# Designing a nanobody against a Corynebacterium Fic protein

The target is the cell filamentation protein Fic from Corynebacterium, possibly a single domain of it. The site is a largely helical surface that mixes hydrophobic and charged side chains, with a loop at one edge. All structures and outcomes here are computed rather than measured, so real binding may differ.

Target sequence: MTPEQLLLVAREFCAQHKVTVTNFGALVAAASLSTAKMEGIAIHGNRVQAARAMRDLLVAYPALNAHNDAFATVCARVYMEIEDRLSLR

Starting nanobody: QVQLVESGGGLVQAGGSLRLSCAASGLTPFIYRLGWFRQAPGKEREFVAAITYSGRTYYADSVKGRFTISRDNSKNTQYLQMNSLKPEDTAVYYCAALSLVTGYSPEEADYWGQGTQVTVSS

Predicted complex (target, then binder):
């Protein structure tokens, strides 16, 4: 997931929940973590681990002025949907 | 502003085929599952099919093996190929967009098309 994709998720979430982004760096960090690689190899064993890591990062490092736990869950759900390669559900 | 426009409905004989199209505008494709619902006269609206951004598909039991949903993310368009049509498939078919942000339910959508009539004669 790119930072641009995650910003679009944040914009839709913020519109629904009447909140604002206060830390764009948290969005960039979460997006970067979701695709993190070392020497061309993904650091997460599977997409569930990557989604969980991104959620946990956003809980610990909030991007919004409120509702960050819910936002983190939504981001993980969107990640799972776009990274689904017809494997596990 | 989100807009969903269906096309391809019509009258067809039992055993025939029909292809529905739905063009979407004003939505961010990866945030939405796309799908089809239908409503026959005197019945509640029912789920038919859905497709995720990555291409994973879901079908109601009544249409499995006969209907195929697909999407073209570059065109923001989804399609429903309906084969082996039966009189009980007669309904108004609605294009739908289901946001991952607002919570997902197969019975609920955030945006709806106007509907297209499909009539299957015996």
């Amino acid at each position: 997931m790119t930072p641009e994709q995650l910003l679009l998720v944040a914009r839709e979430f913020c519109a629904q929940h009447k909140v604002t982004v206060t830390n764009f760096g948290a969005l960039v960090a979460a997006a970067s973590l979701s695709t993190a690689k070392m020497e061309g190899i993904a650091i997460h064993g599977n997409r569930v681990q990557a989604a969980r890591a991104m959620r946990d990062l956003l809980v610990a490092y909030p991007a919004l002025n409120a509702h960050n736990d819910a936002f983190a869950t939504v981001c993980a759900r969107v990640y799972m949907e776009i990274e689904d390669r017809l494997s596990l559900r | 502003q989100v807009q969903l426009v269906e096309s391809g409905g019509g009258l067809v004989q039992a055993g025939g085929s029909l292809r529905l199209s739905c063009a979407a505008s004003g939505l961010t494709p990866f945030i939405y599952r796309l799908g089809w619902f239908r409503q026959a006269p005197g019945k509640e609206r029912e789920f038919v099919a859905a497709i995720t951004y990555s291409g994973r598909t879901y079908y109601a039991d009544s249409v499995k093996g006969r209907f195929t949903i697909s999407r073209d993310n570059s065109k923001n368009t989804q399609y429903l190929q309906m084969n082996s049509l039966k009189p009980e498939d007669t309904a108004v078919y609605y294009c739908a967009a289901l946001s991952l942000v607002t919570g997902y339910s197969p019975e609920e959508a955030d945006y709806w098309g106007q509907g297209t009539q499909v009539t299957v004669s015996s």

Numbering runs sequentially along each chain, without an antibody numbering scheme. Initially, the binder's CDR1 loop lies against target Leu8, Val9 and Glu12, CDR2 meets Glu81 and Asp84, and CDR3 reaches Phe13, Val74 and Arg77. Each candidate is made from, and compared with, the best design so far, called the template.

## 1. L100R/T102I

Does the L100R/T102I candidate hold onto the target as well as the template?

Result: Yes, just as well, the prediction says. In CDR3, Leu100 packs against target Val78 and Glu81, and its backbone hydrogen-bonds to Arg77. Arg100 rests on target Val74 instead, while Ile102 gives up threonine's contact with Gln16. The binder shifts, and new hydrogen bonds from CDR1 may offset the losses. Neither mutation is kept.

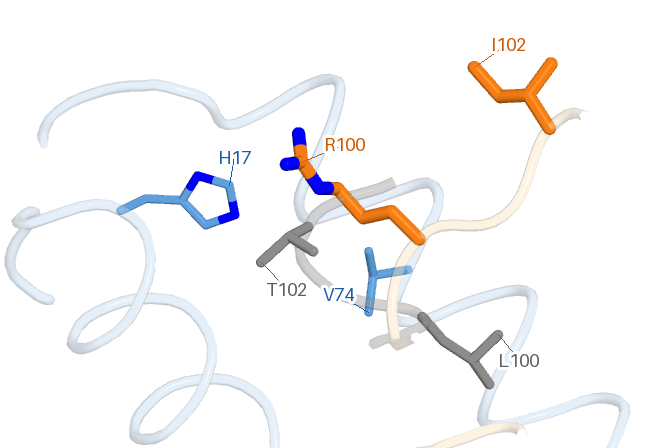
L100R/T102I near target His17 and Val74, with the old binder overlaid on the new pose; old side chains are gray, new ones orange and target residues blue. Here and below, any dashes link polar atoms that lie close in one sampled model; the discussion ignores those that don't recur across predictions.

## 2. L100N

After L100N, how well does the nanobody bind?

Result: Probably less well than before. Asn100 also trades leucine's contacts for target Val74, and the shifted pose brings binder Arg33 near the like-charged target Arg77. A short polar side chain may replace leucine's nonpolar surface poorly. The template stays.

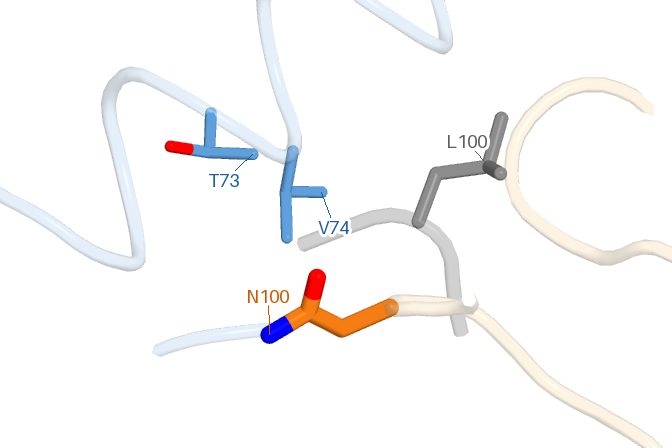
L100N near target Thr73 and Val74, with the old binder overlaid on the new pose.

## 3. Y53F/G55R

Before Y53F/G55R goes on the order sheet, does it hurt binding?

Result: No, it is predicted to be essentially neutral. Both CDR2 positions are peripheral: Phe53 loses tyrosine's faint contact with target Ile82, and Arg55 only grazes target Leu86. The pair is dropped.

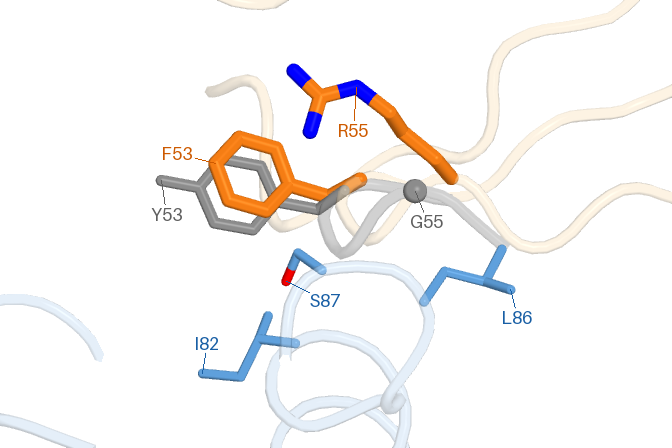
Y53F/G55R near target Ile82, Leu86 and Ser87.

## 4. L100R

Could L100R alone cost the binder some of its grip?

Result: No, the modelled grip stays about the same. Again the pose shifts and residue 100 moves to target Val74, while binder Ile31 and Tyr32 gain hydrogen bonds to target Arg77 and Gln16. Asn100 produces much the same rearrangement, so the contacts do not explain why arginine fares better. Leu100 remains.

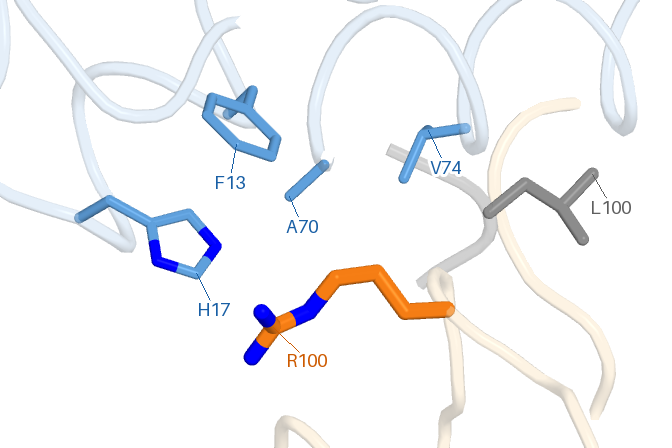
L100R near target Phe13, His17, Ala70 and Val74, with the old binder overlaid on the new pose.

## 5. S105G

True or false: S105G weakens the binder.

Result: False, it is predicted to bind more strongly. Neither serine nor glycine at this CDR3 position makes lasting contact with the target, so contacts offer no explanation. Glycine's backbone freedom may help the loop settle. This candidate becomes the template.

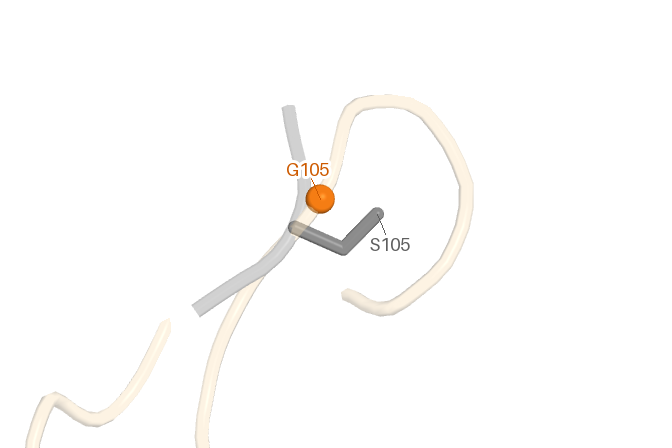
S105G, with no target residue close enough to draw.

## 6. S54Q

Does S54Q compromise recognition of the target?

Result: No, predicted recognition improves. In CDR2, Ser54 hydrogen-bonds to the backbone of target Glu81 and lies against Asp84. Gln54 bonds to the backbone of Ile82 instead and packs against both Ile82 and Asp84. Its longer reach seems to add packing while preserving a polar anchor. S54Q joins the template.

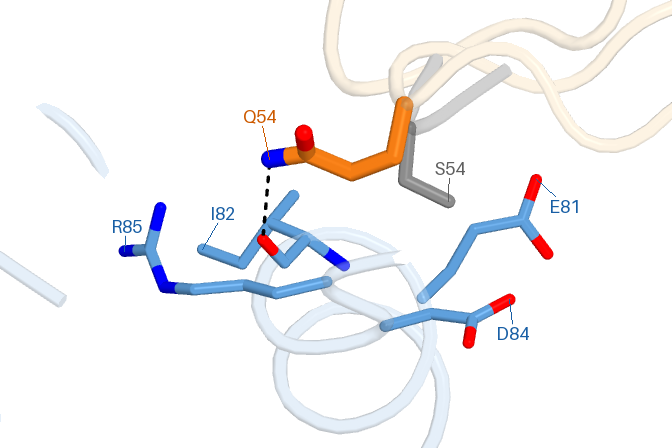
S54Q near target Glu81, Ile82, Asp84 and Arg85.

## 7. S99N

Does the S99N candidate hold on as well as the template?

Result: No, its predicted hold is far weaker. Asn99 in CDR3 keeps serine's hydrogen bond to target Glu12, but binder Tyr32 loses both its bond and its packing there, and Ile31 leaves target Val9. The larger side chain may crowd CDR1 out of position. Ser99 stays.

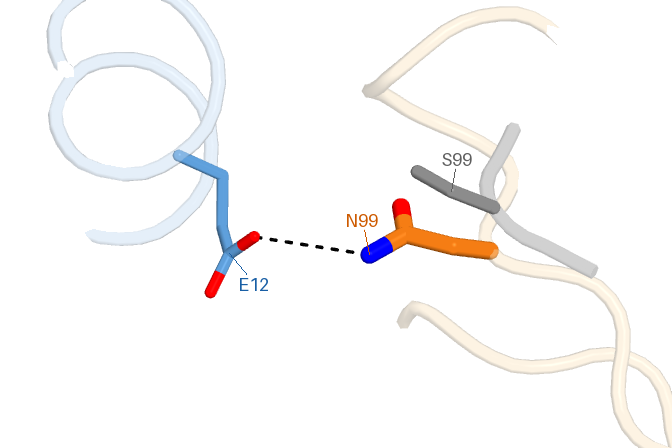
S99N beside target Glu12.

## 8. L98R/E107Y

After L98R/E107Y, how well does the nanobody bind?

Result: Probably better than before. Neither CDR3 position touches the target consistently, before or after. Elsewhere, binder Ile31 gains packing on target Leu8 and Leu100 on Arg77, while Thr102 leaves Gln16. The effect may come from loop shape or from a more positive charge facing an acid-rich site, and neither mutation can be credited alone. Both enter the template.

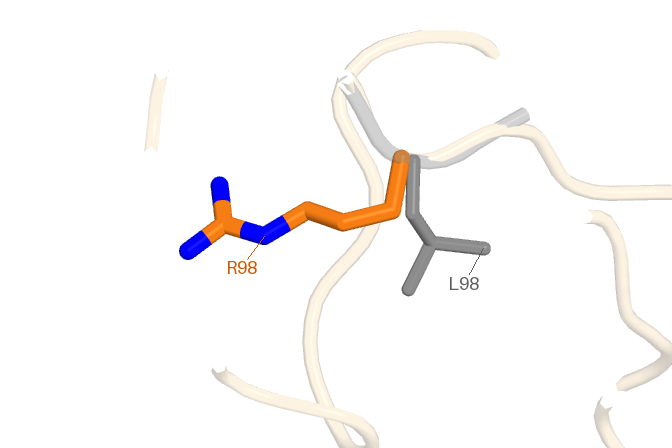
L98R, with no target residue close enough to draw.

## 9. Q54G

Before Q54G is ordered, does it hurt binding?

Result: Yes, binding is expected to suffer. Glycine gives up glutamine's hydrogen bond and packing at target Ile82, and only brushes Glu81 and Asp84. Binder Arg56 also loses target Leu86. New packing by binder Tyr53 and Thr102 apparently cannot compensate, so Gln54 stays.

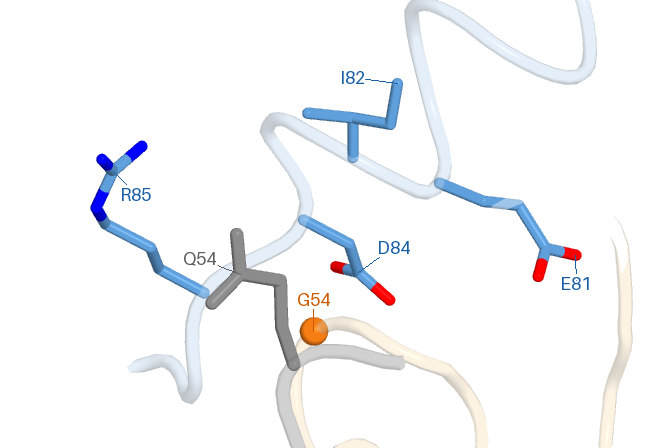
Q54G near target Glu81, Ile82, Asp84 and Arg85.

## 10. Y32R

Could Y32R cost the binder some of its grip?

Result: Yes, the predicted grip loosens sharply. Tyr32 in CDR1 both packs against target Glu12 and hydrogen-bonds to it. Arginine could in principle pair with that acid, but the candidate has no reliable placement on the target. The ring's shape may matter more than complementary charge. Tyr32 is retained.

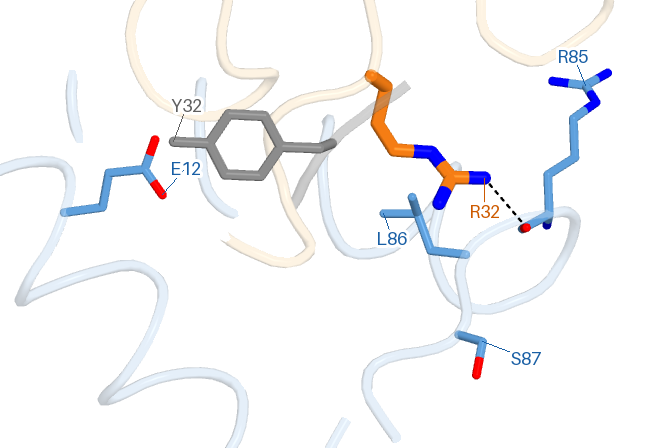
Y32R with target Glu12, Arg85, Leu86 and Ser87.

## 11. T28D

True or false: T28D weakens the binder.

Result: True, it is predicted to be far weaker. Thr28 in CDR1 only skims target Leu8, yet with aspartate the binding position becomes uncertain. A negative charge may be unwelcome near that leucine and target Glu12, though no dependable contacts confirm this. The template is unchanged.

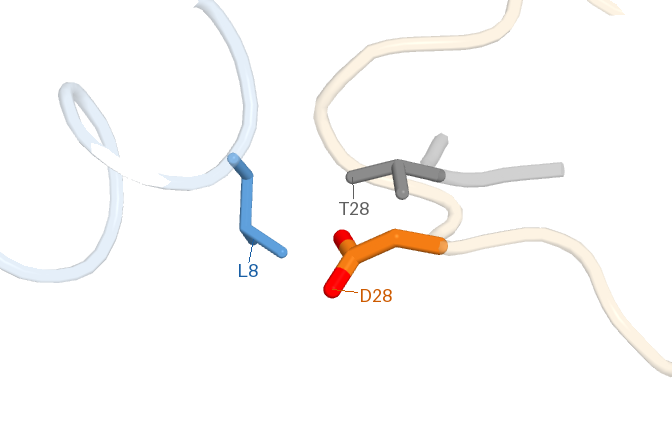
T28D near target Leu8.

## 12. I31H

Does I31H compromise recognition of the target?

Result: Yes, severely, according to the prediction. Ile31 in CDR1 packs against target Leu8, Val9 and Glu12. His31 exchanges this for a hydrogen bond to Glu12 and contact with Val78. Binder Tyr32 and Leu100 also lose packing on target Glu12 and Arg77 respectively, suggesting that the ring fits poorly. Ile31 stays.

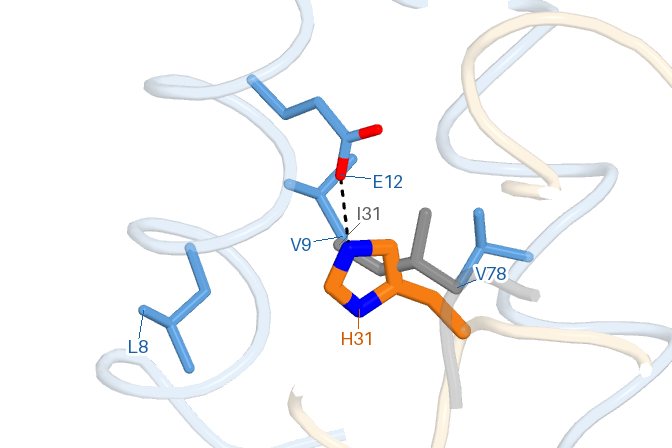
I31H near target Leu8, Val9, Glu12 and Val78.

## 13. S99R/L100Y

Does the S99R/L100Y candidate hold on as well as the template?

Result: No, it is expected to hold far less well. Ser99 bonds to target Glu12, and Leu100 lies against Arg77, Val78 and Glu81. With both enlarged, no trustworthy binding arrangement emerges. Crowding is plausible, but the blame cannot be divided between the mutations. Both are discarded.

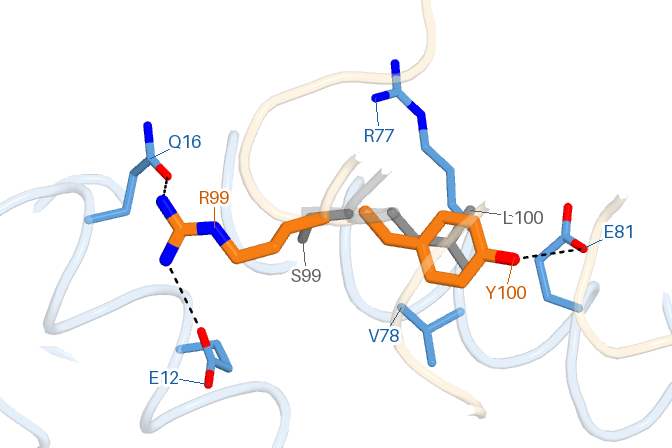
S99R/L100Y with target Glu12, Gln16, Arg77, Val78 and Glu81.

## 14. Q54W

After Q54W, how well does the nanobody bind?

Result: Probably far less well than before. Trp54 still packs on target Ile82 but loses the backbone hydrogen bond and the Asp84 contact. Binder Arg56 and Leu100 lose packing too. Bulk seems a poor substitute for a slim, flexible hydrogen-bonding group. Gln54 remains.

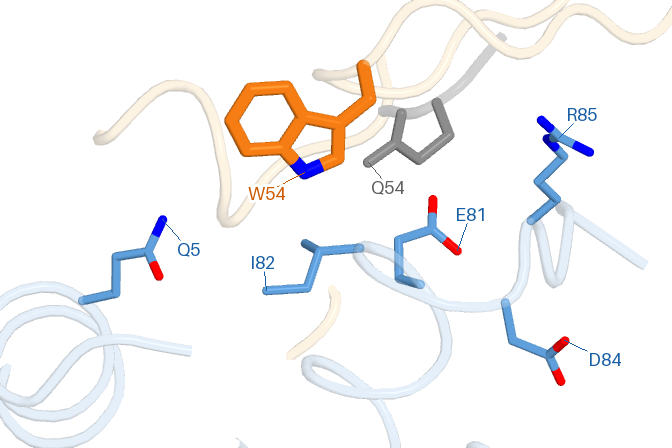
Q54W near target Gln5, Glu81, Ile82, Asp84 and Arg85.

## 15. I31Q

Before I31Q goes on the order sheet, does it hurt binding?

Result: Yes, predicted binding suffers. Gln31 hydrogen-bonds to target Glu12 and the Val9 backbone, but of isoleucine's packing partners it keeps only Val9. As with histidine, binder Tyr32 and Leu100 lose packing, and the added bonds apparently do not repay that. The template stands.

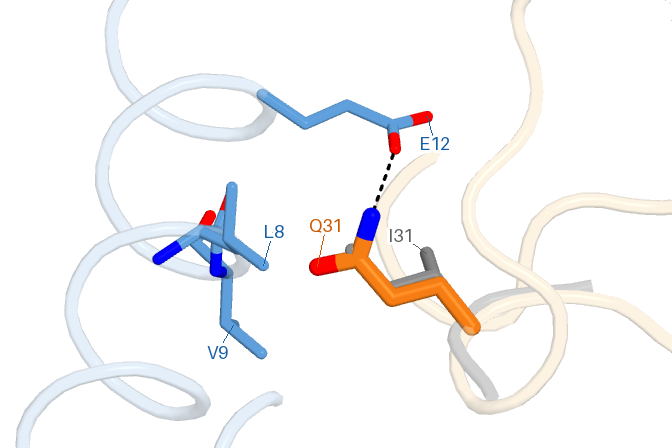
I31Q near target Leu8, Val9 and Glu12.

## 16. I31N

Could I31N cost the binder some of its grip?

Result: No, the computed grip is about as before. Asn31 leaves target Leu8 but keeps packing on Val9 and Glu12, adding a hydrogen bond to the latter. Binder Thr28 and Tyr53 gain packing, while Phe30 and Arg33 lose some. Unlike histidine and glutamine, asparagine leaves Tyr32 undisturbed, which suggests that compactness matters more here than hydrophobicity. With no gain, Ile31 stays.

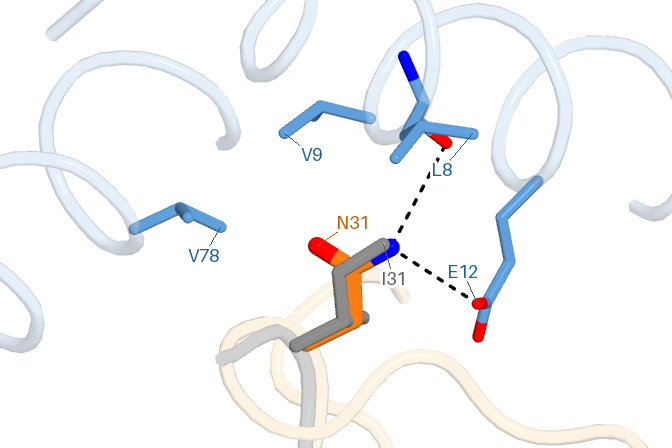
I31N near target Leu8, Val9, Glu12 and Val78.

## What this target wants from a binder

The best design is candidate 8, carrying S54Q/L98R/S105G/E107Y. It is predicted to bind far better than the starting nanobody, with a confidently modelled interface.

Final sequence: QVQLVESGGGLVQAGGSLRLSCAASGLTPFIYRLGWFRQAPGKEREFVAAITYQGRTYYADSVKGRFTISRDNSKNTQYLQMNSLKPEDTAVYYCAARSLVTGYGPYEADYWGQGTQVTVSS

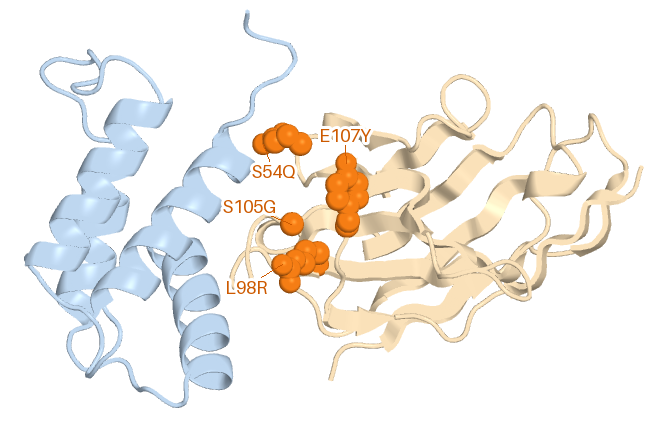
The final complex, with the target pale blue, the binder pale orange and side chains that differ from the start as orange spheres.

The predictions favor a closely fitted group around target Glu12: a compact residue at binder position 31 (isoleucine or asparagine), tyrosine at 32 and a small serine at 99. Binder Phe30, Leu100 and Val101 cover the nearby hydrophobic surface, although arginine is tolerated at 100 in a shifted pose. Binder Arg33 and Arg56 form salt bridges with target Glu81 and Asp84; like Phe30 and Val101, they are not tested by mutation.

At binder position 54, the predictions favor glutamine, which combines packing with a hydrogen bond to the target backbone. They also favor Gly105 and the Arg98/Tyr107 pair, which shape no direct contact of their own. They disfavor aspartate at 28, histidine or glutamine at 31, arginine at 32, glycine or tryptophan at 54, asparagine at 99 or 100, and enlarging 99 and 100 together.